RelE is the toxin of an addiction module, or toxin–antitoxin pair, from Pseudomonadota, and the sequence used here may be a single domain of it. The site lay mostly on two helical stretches and the neighbouring N-terminal strand, where hydrophobic side chains sat among glutamates and arginines.

Target sequence: MRVSFNPEALAEAEEATRWYRDNGGSSPSRAFTQELRRVVLLASEQPGIGNAGLHGTVRLYFKRFPYTLVFRIQGESVRVIAIAHQSRRPGYWVERR

Starting antibody Fv: VH: QVQLQQSGPRLVRPSQTLSLTCAISGDSVHGGSRYSNWIRQSPSRGLEWLGYTKPGSSIENDYAVSVKSRITVNPDTSRNQFTLQLNSVTPEDTALYYCARGTTRSHLAYWGQGTLVTVSS VL: QSALTQPASVSGSPGQSITISCTGTSSDVIADDGVSWYQQHPDKAPKVLLYYAMFLWSGVSSRFSGSKSGNTASLTISGLQAEDQADYHCSSLGDSDQLVFGGGTKLTVL

Predicted structure:
């Protein structure tokens, strides 16, 4: 499936990547972006393996990072709605399309 | 669909100020986390990022070191556009100028059509 | 060194696959997956192909794919077509988080 990002979700990915670089250096930053790629590809290849969420979304958890991929299936594509840090309020992304 | 339309003079004399405008349709200059950028292109330097403005609760700007002392990028919410001002131009500022927008500093999803600016006497 | 290095030119025949590299000269330039790839035909603005090293922008052919290994990002074009003849640029955030572009690669389709 094709993958597209809600603009705010893409910003969240960049912010998290930068946070790990600034606070842990290149190694944890690369590990985060590798995990992000893995989870997004998994969503695109096996969208049914995630946990059902609110507002027609599906959730996939990051391994070793406190983040959740929130996405929807839109036709033949996966729409990433959020790269949500687990400390954020559940559903803070509900207005995103 | 988002579109960027550029306007401005094509000939500027040395020591004057180069001013360009990028009008936005299908999106707001002020909306969300949007980075509004200027990039220029020349045969000798290729694509060169110049700077951005990001409106929000406070305006964030950043500028390339090579032009930082001479450049200003500003949003104009009332006209849904953003501008470039590059002061004290020289012939080395001759280039094809682009505006571009993205939701991150690293991703420029939308580009204007380009404006070739010649700086000469 | 914090520039992005691309080969000046590459060539291929219709139907072949080609790969264009983009290598950071600083350990931090491509460490993140903030690499984008742009296609630019003569007299036209750049058009984004890939973002975050590997994700296709809306409407871009799946013949384009991207990868990243270490400090090198790669753009691969499969099933090469005449209209793929263009300049290709990579970009990433450099030191101090300012956007940098590679020098560009001219692709010739023979």
């Amino acid at each position: 499936m094709r993958v597209s990002f809600n603009p705010e979700a893409l910003a969240e990915a960049e912010e998290a990547t930068r946070w790990y670089r600034d606070n842990g250096g290149s190694s944890p930053s690369r590990a985060f972006t590798q995990e992000l790629r893995r989870v997004v590809l998994l969503a695109s290849e096996q969208p049914g393996i995630g946990n059902a969420g609110l507002h027609g979304t599906v959730r996939l958890y990051f391994k070793r990072f406190p983040y959740t991929l929130v996405f929807r299936i839109q036709g033949e594509s996966v729409r990433v709605i959020a790269i949500a840090h687990q400390s954020r309020r559940p559903g803070y992304w509900v207005e995103r399309r | 669909q988002v579109q960027l339309q550029q306007s401005g003079p094509r000939l500027v004399r040395p020591s004057q100020t180069l001013s360009l405008t990028c009008a936005i349709s299908g999106d707001s200059v002020h909306g969300g986390s949007r980075y509004s950028n200027w990039i220029r292109q020349s045969p000798s330097r290729g694509l060169e990022w110049l700077g951005y403005t990001k409106p929000g609760s406070s305006i964030e700007n950043d500028y390339a070191v090579s032009v930082k002392s001479r450049i200003t990028v500003n949003p104009d919410t009332s006209r849904n556009q953003f501008t470039l001002q590059l002061n004290s131009v020289t012939p080395e500022d001759t280039a094809l100028y682009y505006c571009a927008r993205g939701t991150t500093r690293s991703h420029l999803a939308y580009w204007g059509q380009g404006t070739l600016v010649t700086v000469s006497s | 060194q914090s520039a992005l290095t691309q080969p000046a030119s590459v060539s291929g025949s219709p139907g072949q696959s080609i790969t264009i590299s983009c290598t950071g000269t600083s350990s931090d330039v491509i460490a993140d997956d903030g690499v984008s790839w742009y296609q630019q035909h003569p007299d036209k603005a750049p058009k984004v192909l890939l973002y975050y090293a590997m994700f296709l922008w809306s409407g871009v052919s799946s013949r384009f794919s991207g990868s990243k290994s270490g400090n090198t990002a790669s753009l691969t074009i499969s099933g090469l077509q005449a209209e793929d003849q263009a300049d290709y640029h990579c970009s990433s955030l450099g030191d101090s988080d300012q956007l940098v572009f590679g020098g560009g690669t001219k692709l010739t389709v023979l």

All structures and effects described were computed rather than measured, each effect resting on a prediction of the interface. Binder residues carry H: or L: for the heavy or light chain, and target residues have no prefix. Numbering is sequential along each chain rather than by an antibody scheme.

The first step was H:T103F/L:F55M. H:Thr103 in CDR-H3 had rested on Pro7, and L:Phe55 in CDR-L2 on Val3, Phe5 and Val40. With these replacements, binding was predicted to be far poorer, so the start remained the working design. The model could not place the variant reliably. Losing a ring from the hydrophobic patch or adding bulk beside Pro7 could each have been responsible.

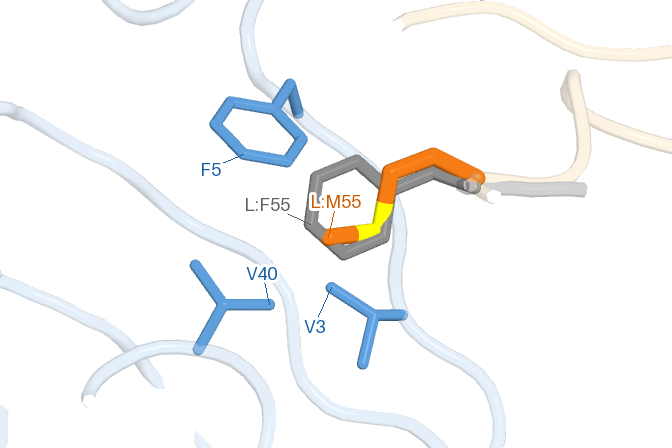
L:F55M beside Val3, Phe5 and Val40, with the old side chain gray, the new one orange and target residues blue. Here and below, any dashes link polar atoms that lie close in one sampled model; the text follows the consensus of the predictions, so the two can differ.

Next came L:D33E/L:L93D. L:Asp33 had lain against Thr33, while L:Leu93 had no regular target partner. Predicted binding suffered heavily, and the pair was dropped. No dependable pose emerged, but a longer acid in CDR-L1 or a charge in place of the CDR-L3 leucine may have disturbed these loops.

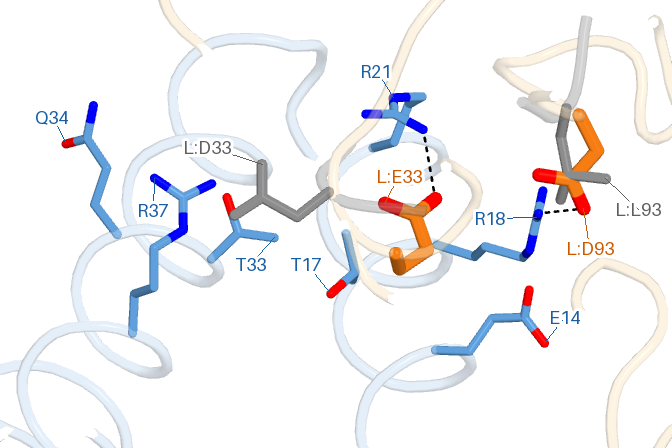
L:D33E/L:L93D with nearby target residues, including Thr17, Arg21, Thr33 and Arg37.

H:S33R/L:F55Y changed a CDR-H1 serine that made no lasting contact and added a hydroxyl to the ring on Val3, Phe5 and Val40. Modelled binding improved greatly over the working design, and both replacements were carried forward. H:Arg33 formed salt bridges with Glu8 and Glu15 and lay against Ala11, H:Arg34 also paired with Glu8, and the tyrosine kept the phenylalanine's partners. Positive charge facing this acidic helix plausibly helped, although neither replacement was tested alone.

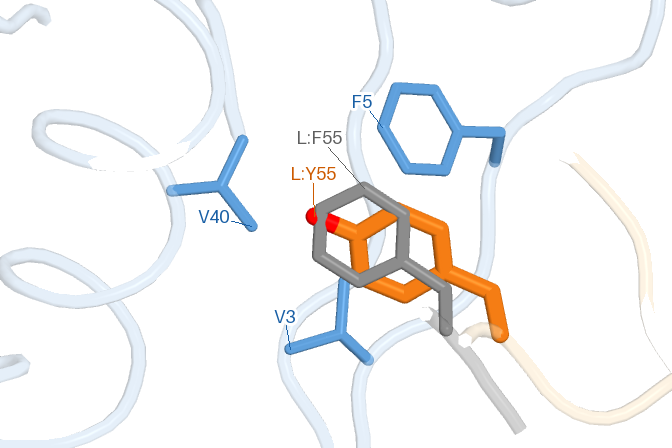
L:F55Y beside Val3, Phe5 and Val40.

In H:R105W/L:Y51F, the original arginine had made a backbone hydrogen bond to Glu14 and sat near Arg18. The framework tyrosine had touched Phe5 and Leu10 and hydrogen-bonded to the Phe5 backbone. Computed binding was severely impaired, and the pair was set aside. With no trustworthy pose, both the bulky indole and the missing hydroxyl remained possible causes.

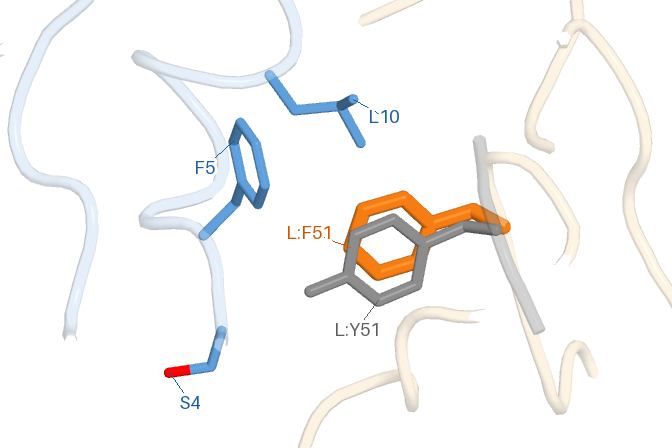
L:Y51F beside Ser4, Phe5 and Leu10.

H:R33S/L:M54G removed the arginine bridging Glu8 and Glu15, along with a methionine resting on Arg37. Recognition of the target was predicted to deteriorate sharply, and neither was kept. The serine made no stable contact, the glycine only grazed Arg37, and H:Thr103 lost a hydrogen bond to the Pro7 backbone. Lost charge pairing, lost packing and a more flexible CDR-L2 could all have contributed.

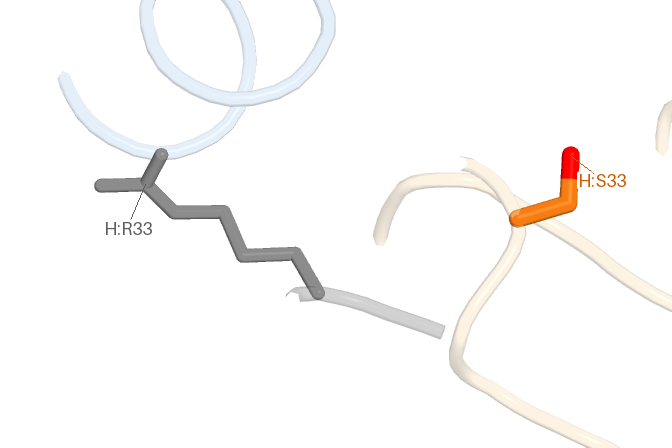
H:R33S, with the old binder laid onto the new pose and no target residue near enough to draw.

L:Y51L addressed only the tyrosine on Phe5 and Leu10. Taken on its own, it appeared to disfavor predicted binding strongly, so the tyrosine stayed. Leucine still reached Leu10 but lost both the packing and the hydrogen bond with Phe5, while L:Tyr52 let go of Thr17 and Leu36, and L:Met54 of Arg37. The tyrosine's ring and hydroxyl probably helped seat the adjoining loop in a way that hydrophobicity alone could not.

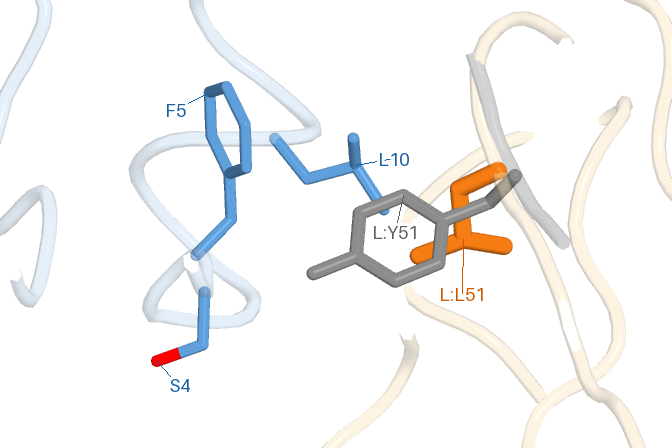
L:Y51L beside Ser4, Phe5 and Leu10.

H:S106D/L:D33G replaced a serine hydrogen-bonded to Glu14 and an aspartate that now paired with Arg37. Binding was expected to be much poorer, and the working design stood. Neither new residue held on to the target, and H:Arg105 lost its backbone bond to Glu14, although H:Glu60 gained a salt bridge with Arg18. An acid facing Glu14 may have been repelled, compounding the loss at Arg37.

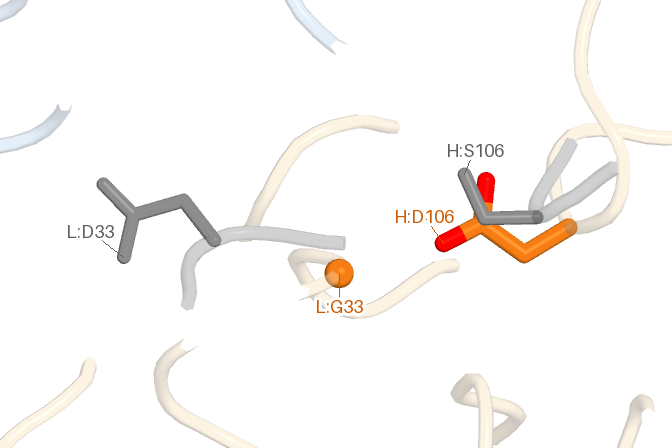
H:S106D/L:D33G, with the old binder overlaid on the new pose and no target residue within drawing range.

H:R34T/L:D97T neutralized an arginine paired with Glu8 and an aspartate paired with Arg18 and Arg21. Modelled binding suffered, and both charges were retained. H:Thr34 had no steady partner, L:Thr97 merely brushed Arg18, and H:Arg33 stopped packing against Glu15. The lost salt bridges were the likely cost, though their shares could not be separated.

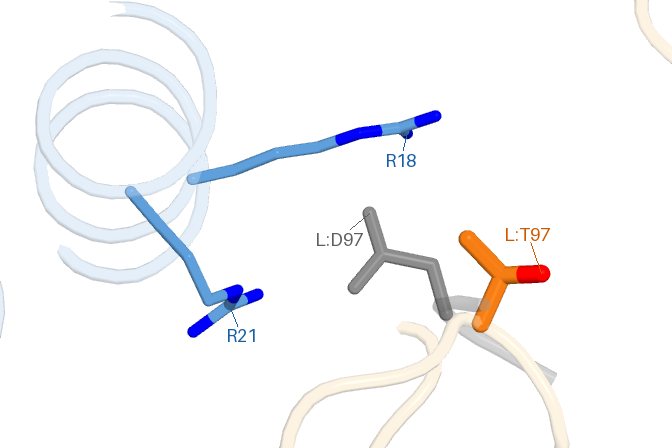
L:D97T beside Arg18 and Arg21.

H:H107T shortened a CDR-H3 residue that had leaned on Leu10. Predicted binding held about steady, and the working design kept its histidine. Threonine made no consistent contact, which suggested that this position added little to the cover other residues already gave Leu10.

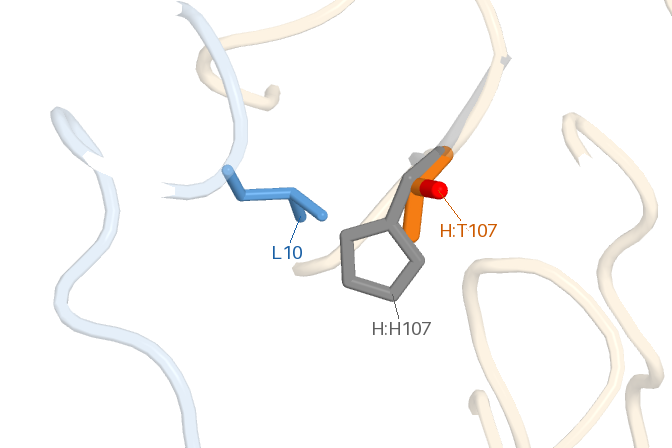
H:H107T beside Leu10.

L:D33G/L:A53V removed the aspartate paired with Arg37 and enlarged an alanine with no regular target contact. Computed binding was impaired, and the pair was discarded. Glycine found no partner, valine scarcely reached Arg37, and L:Met54 slipped off that residue. Both steps containing L:D33G thus fared worse, consistent with a useful aspartate, though neither isolated it.

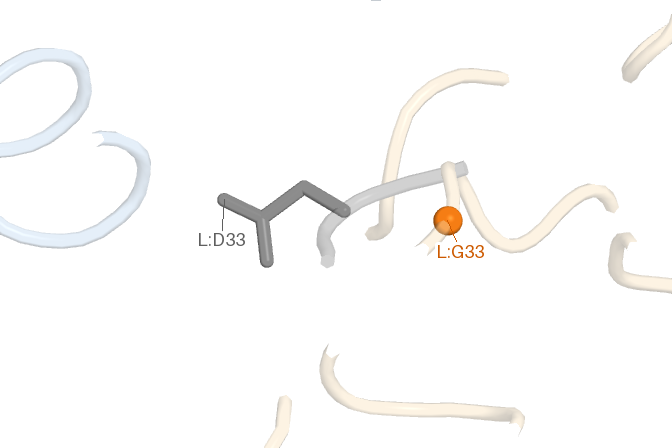
L:D33G, with the old binder superposed on the new pose and no target residue close enough to show.

L:A31R put a long, basic side chain where alanine had only skimmed Arg30 and Thr33. Recognition was predicted to improve, and the replacement joined the working design. The arginine lay against Arg21 despite their like charges, which hardly explained the gain. The benefit may have been indirect: L:Asp32 paired with Arg37, L:Asp33 settled on Thr17, and H:Glu60 took over from L:Asp97 at Arg18.

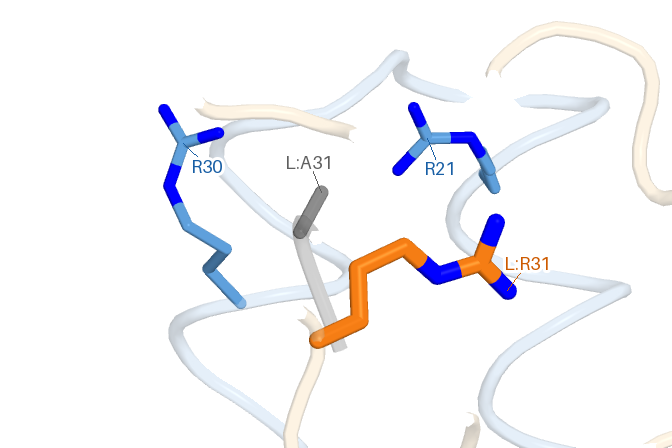
L:A31R with Arg21 and Arg30.

H:T103I/L:Y55F replaced the threonine that touched Pro7 and hydrogen-bonded to its backbone, and restored phenylalanine on Val3, Phe5 and Val40. Together they appeared to favor binding in the model, and both were adopted. Isoleucine spanned Pro7, Leu10 and Ala11, and the ring kept its partners. H:Tyr35 gained hydrogen bonds to Glu14 and Arg18, while H:Ser106 lost one to Glu14. A small reseating on the helix may have helped, but neither replacement could be credited separately.

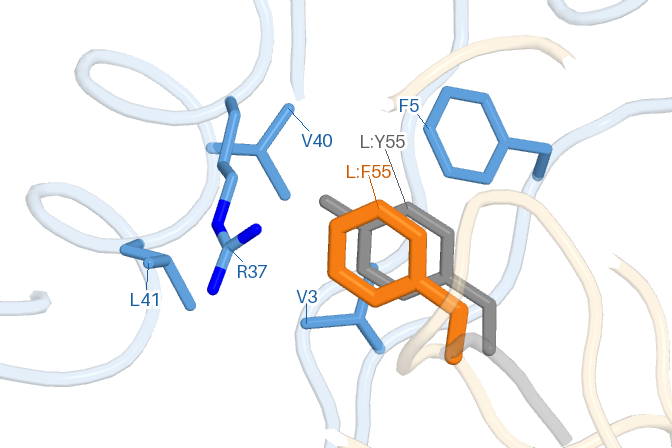
L:Y55F among Val3, Phe5, Arg37, Val40 and Leu41.

H:T104M/L:R31D lengthened a residue lying on Leu10 and Glu14 and reversed the charge near Arg21. Binding was predicted to be comparable, and the pair was not taken up. Methionine kept the threonine's partners and the aspartate lay against Arg30, while L:Asp33 and L:Tyr52 lost some packing. Unless the two effects cancelled, light-chain position 31 did not require a positive charge.

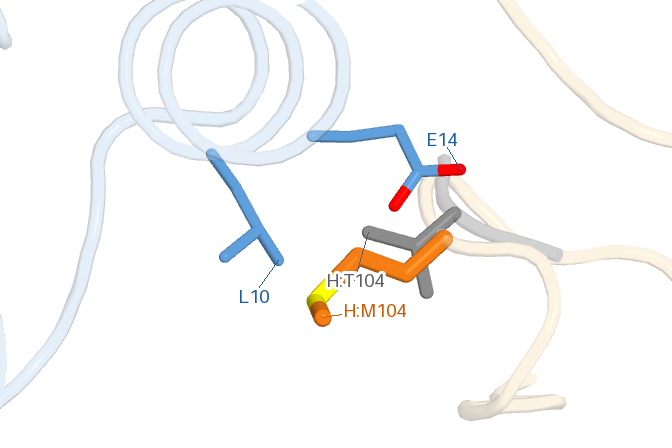
H:T104M beside Leu10 and Glu14.

H:I103S put a small polar residue in place of the isoleucine on Pro7, Leu10 and Ala11. Modelled binding was essentially unaffected, and isoleucine stayed. Serine still touched Leu10 and Ala11 and hydrogen-bonded to the Pro7 backbone. That bond may have offset the smaller surface, so hydrophobic bulk did not seem necessary here.

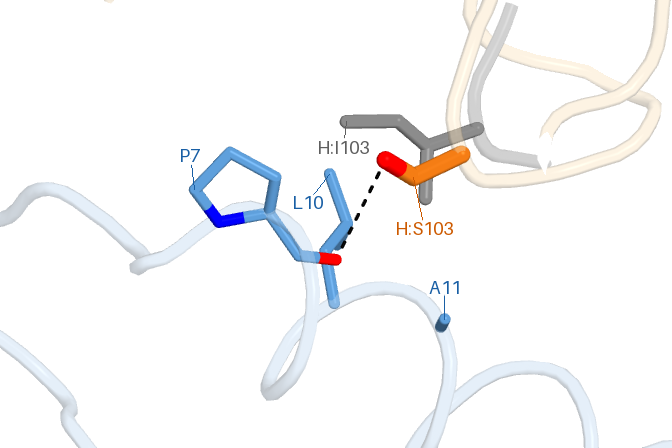
H:I103S beside Pro7, Leu10 and Ala11.

L:L56S altered a CDR-L2 leucine resting on Arg2. Computed binding stayed roughly level with the working design, which was left unchanged. Serine only brushed Arg2 and Val3. L:Trp57 lost its backbone bond to Arg2 and CDR-L1 lost links to Ser26 and Arg37, while L:Tyr51 regained its bond to Phe5. This edge of the interface seemed able to trade contacts at little cost.

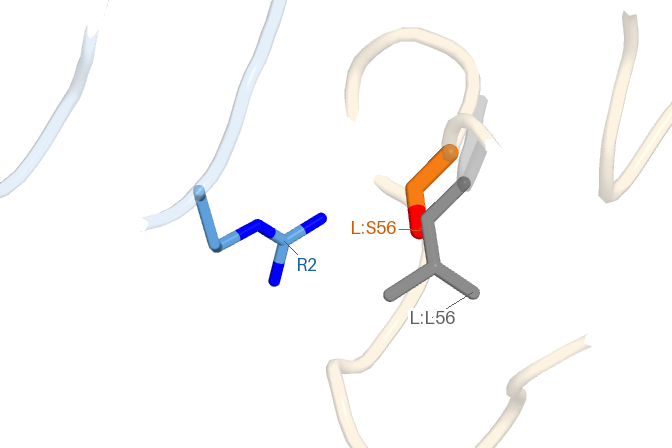
L:L56S beside Arg2.

H:I103R/H:T104L changed neighbours that together covered Pro7, Leu10, Ala11 and Glu14. Predicted binding was greatly impaired, and neither was kept. Arginine touched Pro7 and paired with Glu8, and leucine retained the threonine's partners. However, H:Arg34 lost its own bridge to Glu8, and H:Arg105 its backbone bond to Glu14. The new salt bridge may simply have displaced an existing one while the larger side chains shifted CDR-H3.

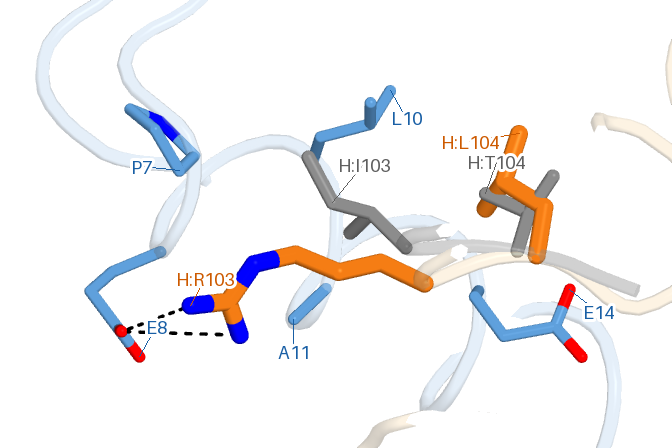
H:I103R/H:T104L among Pro7, Glu8, Leu10, Ala11 and Glu14.

H:E60K/H:R105W replaced a glutamate paired with Arg18 and an arginine that lay on Arg18 while holding Glu14 by a salt bridge and a backbone bond. Recognition was expected to deteriorate steeply, and the pair was dropped. Lysine had no lasting contact, tryptophan kept only the packing on Arg18, and H:Tyr35 lost its bond to Glu14. The polar network around Glu14 and Arg18 had probably weakened, though H:R105W was again not tested alone.

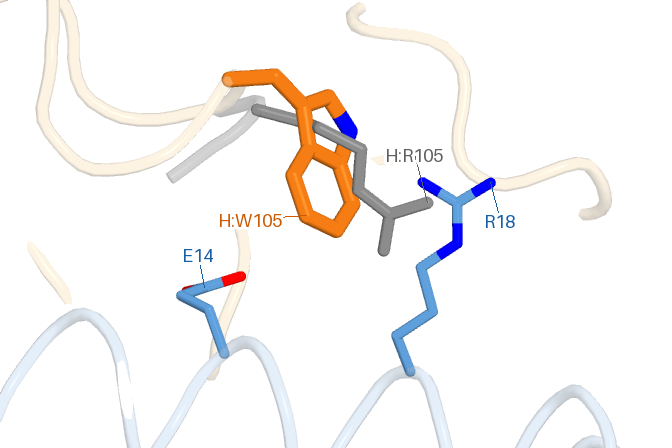
H:R105W beside Glu14 and Arg18.

H:R33T/H:I103V removed the arginine bridging Glu8 and Glu15 and trimmed the isoleucine on Pro7, Leu10 and Ala11. The pair appeared about neutral for predicted binding and was not carried forward. Valine kept the same partners and threonine had none, but H:Arg34 picked up a salt bridge with Glu15. The neighbouring arginine apparently compensated, which raised suspicion of L:M54G in the earlier H:R33S/L:M54G step.

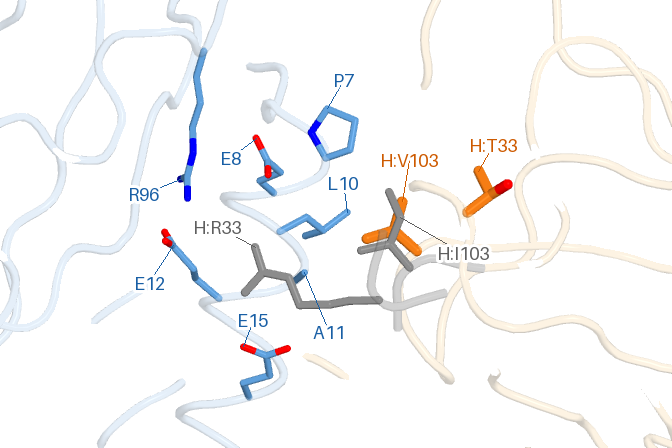
H:R33T/H:I103V with target residues including Pro7, Glu8, Leu10, Ala11 and Glu15.

The best-ranked design of the series differed from the start by H:S33R/H:T103I/L:A31R. It had a confidently modelled interface and was predicted to bind far better than the start.

Final sequence: VH: QVQLQQSGPRLVRPSQTLSLTCAISGDSVHGGRRYSNWIRQSPSRGLEWLGYTKPGSSIENDYAVSVKSRITVNPDTSRNQFTLQLNSVTPEDTALYYCARGITRSHLAYWGQGTLVTVSS VL: QSALTQPASVSGSPGQSITISCTGTSSDVIRDDGVSWYQQHPDKAPKVLLYYAMFLWSGVSSRFSGSKSGNTASLTISGLQAEDQADYHCSSLGDSDQLVFGGGTKLTVL

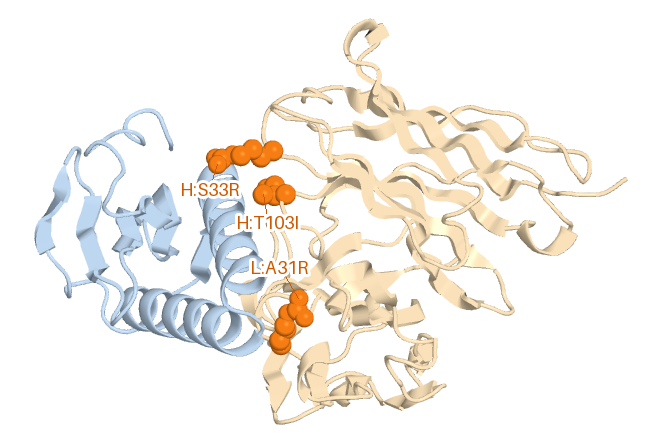
The whole final complex, with the target pale blue, the binder pale orange and side chains that differ from the start as orange spheres.

Overall, the predictions favored aromatic cover for the target's hydrophobic surface: L:Tyr51 on Phe5 and Leu10, L:Tyr52 on Leu10 and Leu36, and phenylalanine or tyrosine at light-chain position 55 on Val3, Phe5 and Val40, with L:Met54 alongside. The evidence was most direct for L:Tyr51, since the others were changed only in pairs or not at all.

Around that surface they favored matched charges. CDR-H1 arginine faced Glu8 and Glu15, H:Arg105 and H:Tyr35 held Glu14, and acids at H:Glu60, at L:Asp97 and in CDR-L1 met Arg18, Arg21, Arg30 and Arg37. Arginine outranked alanine at light-chain position 31, though its charge seemed optional. Heavy-chain position 103 accepted isoleucine, valine or serine, and H:His107 and L:Leu56 tolerated smaller polar residues.

The clearest replacement to avoid was leucine for L:Tyr51. On paired evidence, the predictions also disfavored large side chains at heavy-chain position 103, tryptophan for H:Arg105, an acid facing Glu14, methionine for L:Phe55, glycine for L:Asp33 or L:Met54, and the removal of salt bridges that no neighbour could take over.